Student: How does a nanobody grip a site that mixes charged side chains, an exposed leucine and a strand's backbone? The target is a stress-response A/B barrel domain-containing protein from Microbacteriaceae.

Target: MLIHVVSWKIADAAGPEGQQKIASIVAGLESLVGAVPSIRSLRVGPSVVTGPNHWDLGLVVEFNDEVGLEAYQVHPEHQKVGAQIRLLVSGQAVVDFLV

Starting nanobody, numbered sequentially: EVQLVESGGGLVQPGRSLTLSCAASGFTLSPFEMTWYRQAPGKQRELVAFIGSRTIIYADSVKGRFTISRDNAKNSIYLQMNSLRPEDTALYYCAAFKEEPGSGDGFKNYWGQGTQVTVSS

Predicted structure:
Amino acid sequence: MLIHVVSWKIADAAGPEGQQKIASIVAGLESLVGAVPSIRSLRVGPSVVTGPNHWDLGLVVEFNDEVGLEAYQVHPEHQKVGAQIRLLVSGQAVVDFLV
Amino acid sequence: EVQLVESGGGLVQPGRSLTLSCAASGFTLSPFEMTWYRQAPGKQRELVAFIGSRTIIYADSVKGRFTISRDNAKNSIYLQMNSLRPEDTALYYCAAFKEEPGSGDGFKNYWGQGTQVTVSS
Repeated sequence: MLIHVVSWKIADAAGPEGQQKIASIVAGLESLVGAVPSIRSLRVGPSVVTGPNHWDLGLVVEFNDEVGLEAYQVHPEHQKVGAQIRLLVSGQAVVDFLV
Repeated sequence: EVQLVESGGGLVQPGRSLTLSCAASGFTLSPFEMTWYRQAPGKQRELVAFIGSRTIIYADSVKGRFTISRDNAKNSIYLQMNSLRPEDTALYYCAAFKEEPGSGDGFKNYWGQGTQVTVSS
């Protein structure tokens, strides 16, 4: 099983514009469940702790293997959501690991 | 200096065509995913077309009318816009995006300043 972990920075995340960005990203990512067959599970949510080392939004996605991850990455619905996310975030960190 | 520069915008009548160009200087486009966005006055910026290494995506509103292409030898991407409609009136931007592991923000992106397209009789 492969675990795909992403964290994002969002400018002014605590303010009303930042909260709208977070809501848009959460909705877009949640819409991928059922649309992208390789997703075994997807969880996304804002950080509940604020601090200099705390990023603003996190995503955890499970796939069977690296083939499932690749199918997700090239999937048109995922790429549409990705293009929208790029408009809204100021940083991204990604880790992919096997369990 | 790193730049993306859009060109080819203008005023055209409905039903006509335009080709937009986006040229990079100071960096090589080929490893980047490229996107055309547009923003009409008073509206949010929206995706028009995307070109990655193996995938091309269009917004539903432009599918069948617009074509994105890449010419790595000219370090450029293009947007061919056919059958233009008044609702295509907007400032059109190109953007380049690449994941960059180990950088502070995890990616590298560049934006152009935009080229205006106005479709009106």

Tutor: It has to bury nonpolar surface while giving partners to polar groups that lose their water. Every structure and outcome here is computed, not measured.

Student: Binder F50 touches target Q79, and binder F97 touches target R86. Are F to Y at 50 and F to Q at 97 together beneficial, detrimental or neutral?

Tutor: Neutral, by prediction, so the start remains the current lead. Y50 moves onto target A83 and L87, Q97 only grazes R86, and binder L47 and T55 lose their packing. Gains and losses may cancel.

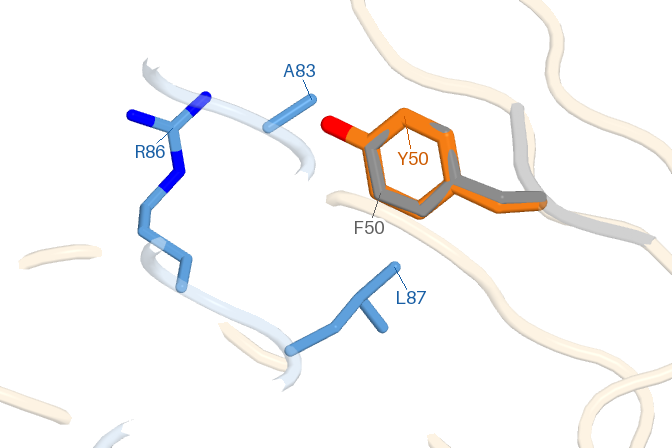
F to Y at 50 near target A83, R86 and L87, with the old side chain gray, the new orange and the target blue. Only one of the repeated predictions is pictured each time, with dashes for its possible hydrogen bonds; the text goes by what most predictions agree on, which may be fewer bonds.

Student: Binder I57, in CDR2, rests against target P76, Q79 and K80. How would binding shift with I to V at 57 plus F to V at 97?

Tutor: It is predicted to weaken. No reliable pose emerges, and neither mutation can be singled out.

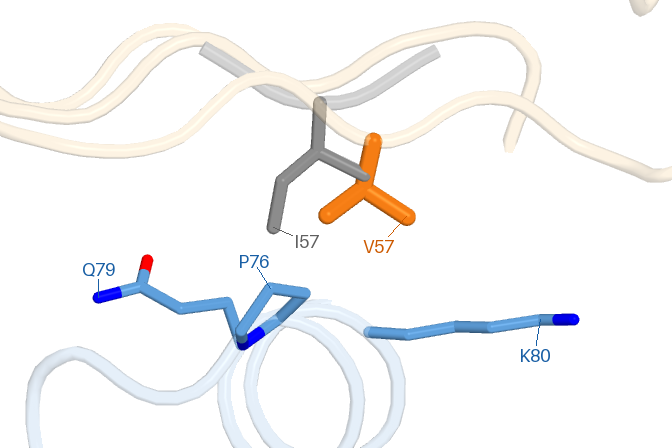
I to V at 57, with target P76, Q79 and K80.

Student: Binder D105, in CDR3, forms a salt bridge with target K9 and a backbone hydrogen bond with target Q92. Does I to M at 57 plus D to G at 105 push affinity up or down?

Tutor: Far down, in the prediction. The mutant's placement is uncertain, so contacts cannot explain why.

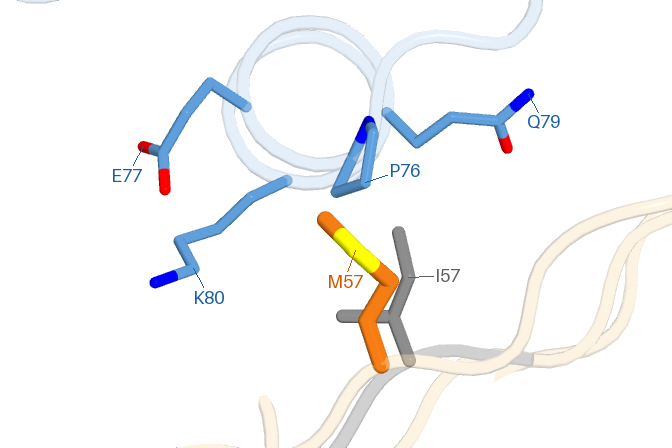
I to M at 57, with target P76, Q79 and K80.

Student: Binder F97 lies against target R86, while binder G104 skims target K9 and W55. Plainly, does F to W at 97 plus G to P at 104 help or harm?

Tutor: It helps predicted binding, and this mutant becomes the current lead. Both positions keep their partners. The larger ring may cover arginine better, or proline may steady CDR3.

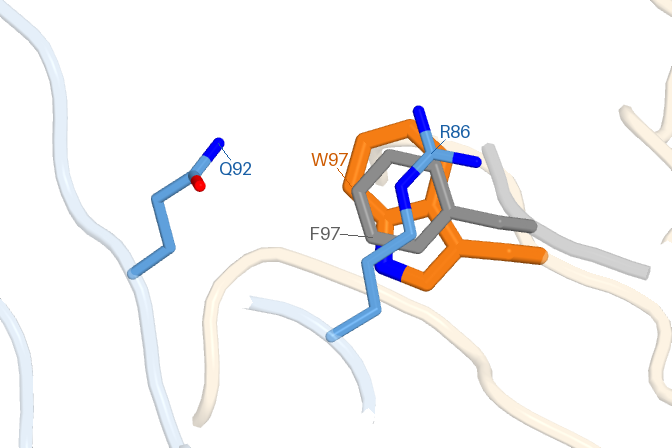
F to W at 97, with target R86 and Q92.

Student: Binder F107 lies along target V89 through Q92, and binder N109 brushes target R86. Is F to S at 107 plus N to D at 109 harmful or helpful?

Tutor: Very harmful, as modelled, leaving no dependable pose. Losing the ring against the strand is a plausible cause, though the added charge could matter too.

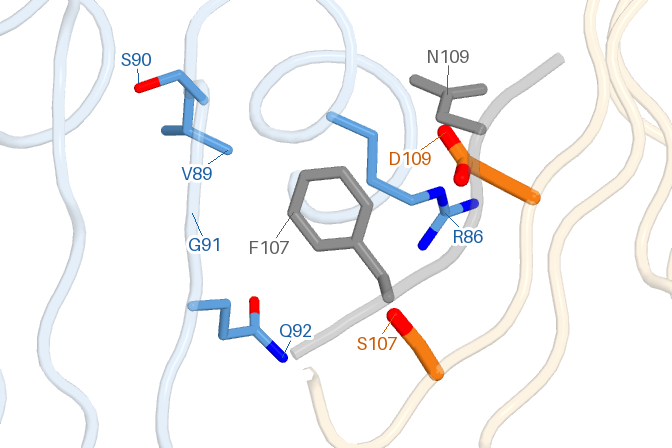
F to S at 107 and N to D at 109, with target R86 and V89 through Q92.

Student: Binder P104 skims target K9 and W55, while binder D105 holds target K9 and Q92. If I introduce P to G at 104 and D to G at 105, does binding go down?

Tutor: No, predicted binding holds steady, and the current lead stays. The salt bridge and backbone bond disappear, as does much of F107's packing. Binder W97 gains target V89 and Q92, and binder T55 gains target V74, perhaps compensating.

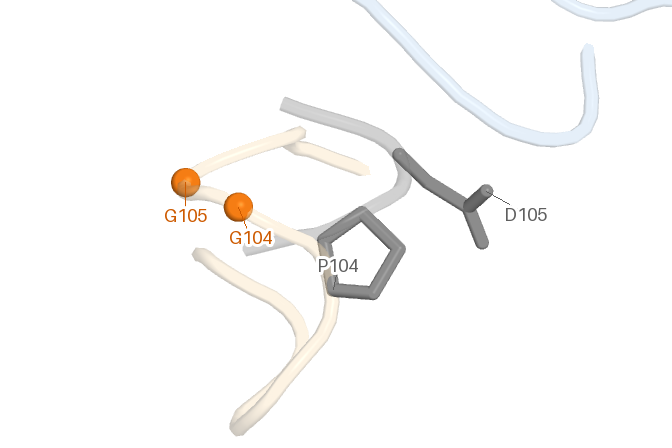
P to G at 104 and D to G at 105.

Student: Binder W97 sits against target R86. Choose a label for W to L at 97: beneficial, detrimental or neutral.

Tutor: Strongly detrimental, by prediction, with no convincing pose. Leucine is hydrophobic but lacks a flat face, which may matter beside arginine.

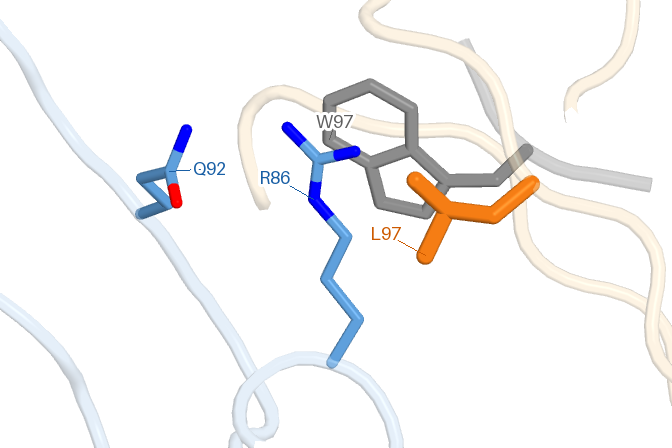
W to L at 97, with target R86 and Q92.

Student: Binder G106 scarcely reaches target Q92. How would binding shift with G to S at 106?

Tutor: It is expected to weaken sharply, and no trustworthy pose remains. The loop may need glycine's backbone freedom or small size.

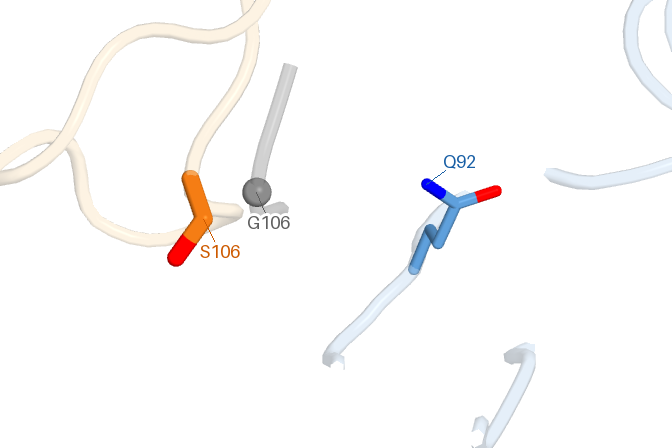
G to S at 106, with target Q92.

Student: Binder E33 and R54 form salt bridges with target R86 and E70, respectively. Does E to R at 33 plus R to A at 54 move affinity up or down?

Tutor: Predicted affinity goes far down, without a settled pose. Both charge pairings are removed, and R33 might repel R86, but their shares cannot be separated.

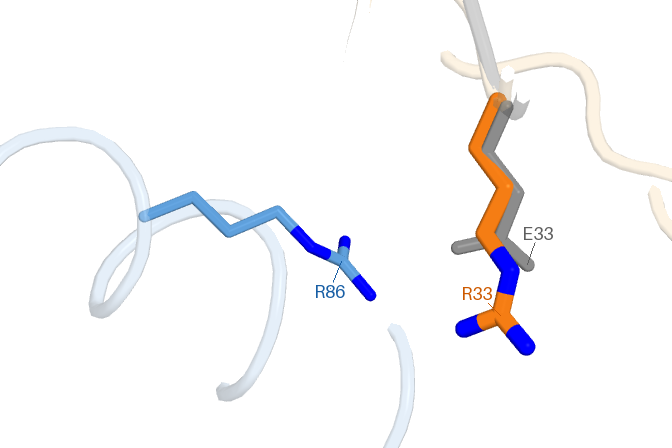
E to R at 33, with target R86.

Student: Back to the binder's ring against target R86: does W to Q at 97 help or harm?

Tutor: It harms modelled binding greatly, leaving the pose unresolved. Lost stacking is a likely reason. Glutamine was tolerated earlier, but alongside Y50 and compared with phenylalanine.

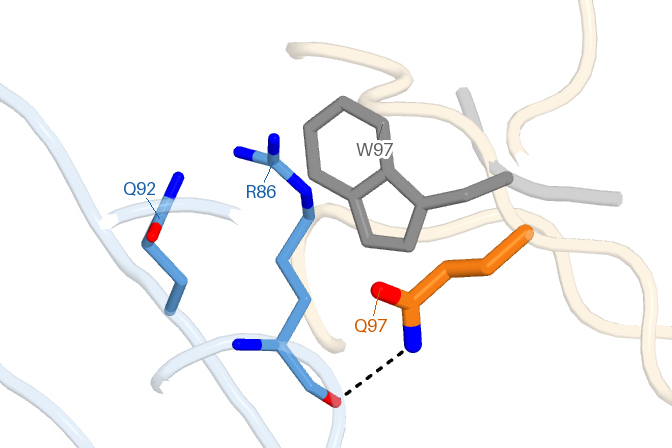
W to Q at 97, with target R86 and Q92.

Student: Binder D105 pairs with target K9 and Q92, and binder N109 brushes target R86. Is D to N at 105 plus N to Q at 109 harmful or helpful?

Tutor: Helpful, the prediction says, making this the current lead. N105 hydrogen bonds to K9, touches target S90 and keeps the Q92 backbone bond. Q109 hydrogen bonds to R86's backbone, probably through its longer reach. Either mutation could supply the gain.

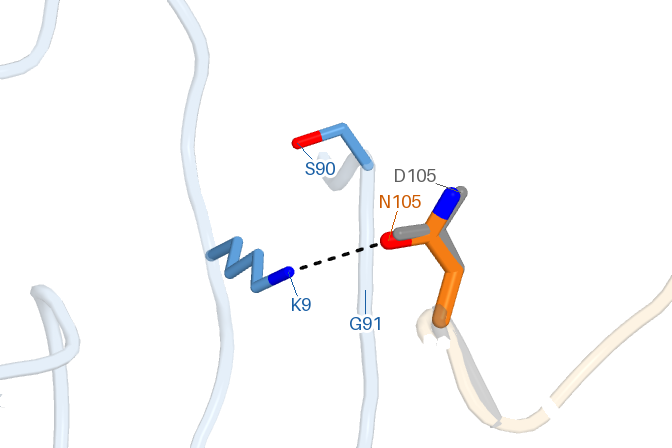
D to N at 105, with target K9, S90 and G91.

Student: Binder N105 has those contacts, and G106 grazes target Q92. With N to H at 105 and G to H at 106, does binding go down?

Tutor: Yes, predicted binding drops. H106 meets target W55, but H105 loses asparagine's hydrogen bonds. Binder F107 gains a backbone bond to Q92 while leaving target V89 through G91, suggesting that the bulkier loop shifts along the strand.

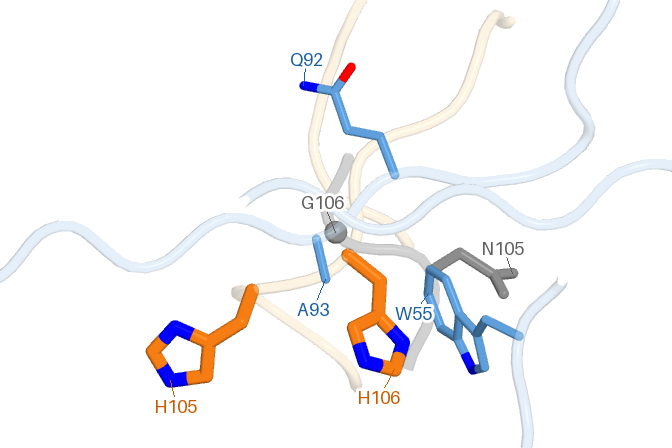
N to H at 105 and G to H at 106, with target W55, Q92 and A93.

Student: Binder F107 covers target V89 through Q92. Is F to W at 107 beneficial, detrimental or neutral?

Tutor: Strongly detrimental, as computed. W107 touches the same residues and binder T55 gains a hydrogen bond to target V74's backbone, but binder N105 loses its bond to target K9. Extra bulk may displace the loop, though the contacts hardly explain so large a drop.

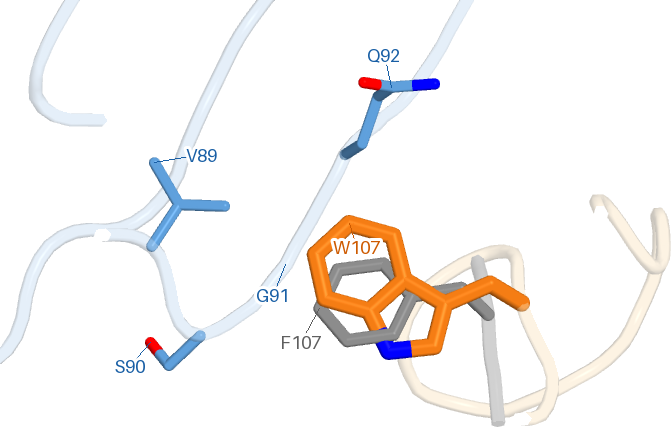
F to W at 107, with target V89 through Q92.

Student: Binder Q109 hydrogen bonds to target R86's backbone. How would binding shift with Q to Y at 109?

Tutor: It would likely weaken, going by the prediction. Y109 leans on R86 without that bond, and binder N105's bond to target K9 goes too. Packing seems a poor substitute here.

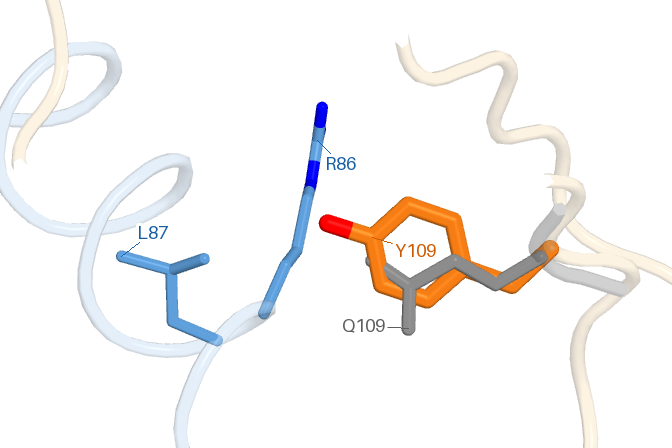
Q to Y at 109, with target R86 and L87.

Student: Binder I57 contacts target P76, Q79 and K80. Does I to V at 57 alone push affinity up or down?

Tutor: Up, by prediction, and this becomes the current lead. V57 keeps the same partners, so contacts don't explain it; the shorter branch may fit the helix more comfortably. This suggests V97 caused the earlier paired loss, although the background differed.

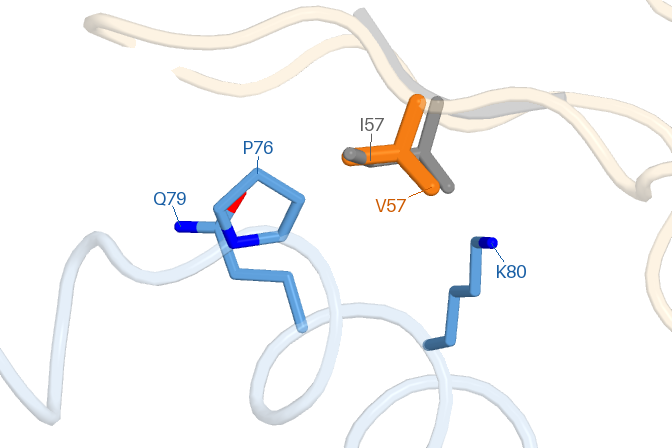
I to V at 57, with target P76, Q79 and K80.

Student: Binder W97 covers target R86, and binder N105 engages target K9, S90 and Q92. Does W to A at 97 plus N to E at 105 help or harm?

Tutor: It harms predicted binding severely. A97 still touches R86, but E105 keeps only the Q92 backbone bond, making no salt bridge with K9. Binder T55 also loses a hydrogen bond to target Q79. The missing ring and the longer acid may both contribute.

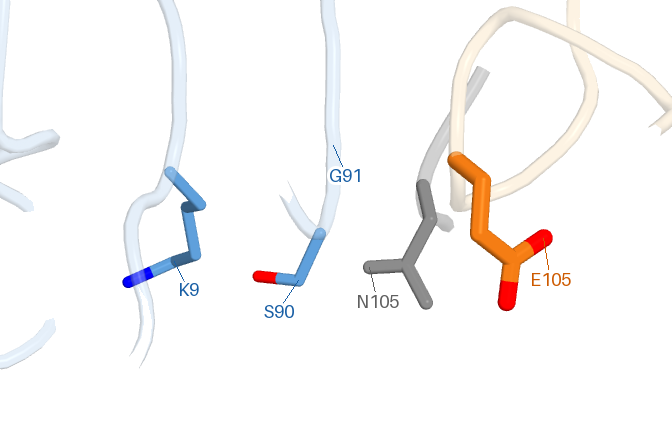
N to E at 105, with target K9, S90 and G91.

Student: Which design is best overall?

Tutor: The one carrying V57, W97, P104, N105 and Q109. It is predicted to bind far better than the start, with a confidently modelled interface.

Final design: EVQLVESGGGLVQPGRSLTLSCAASGFTLSPFEMTWYRQAPGKQRELVAFIGSRTIVYADSVKGRFTISRDNAKNSIYLQMNSLRPEDTALYYCAAWKEEPGSPNGFKQYWGQGTQVTVSS

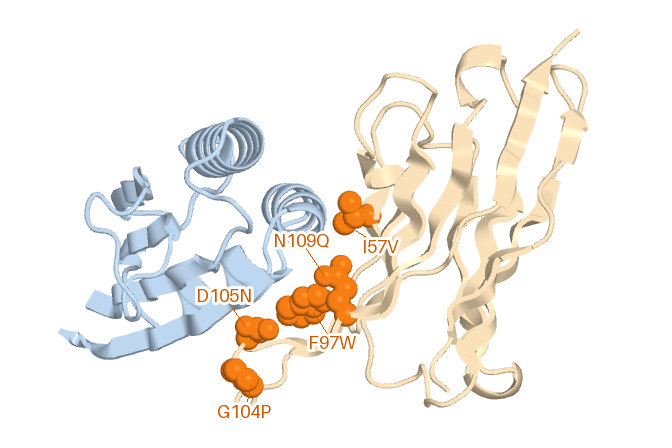
The final complex, with the target pale blue, the binder pale orange and mutated side chains as orange spheres.

Student: What does this target want from a binder?

Tutor: The predictions favor surrounding target R86 with an acid at binder position 33, tryptophan at 97 and glutamine reaching its backbone from 109. Along the target strand, they favor phenylalanine at 107, glycine at 106 and asparagine at 105, where a negative charge appears unnecessary.

Against the target's helical surface, they favor compact valine at 57, supported by binder L47, F50 and T55. Binder Y37, R45 and W111 enclose target L87, while binder R54 and D60 pair with target E70 and K80, though none of these supporting residues is tested alone.

They argue against shrinking 97, enlarging 106, putting tryptophan at 107 or tyrosine at 109, and disrupting the salt bridges at 33 and 54 together.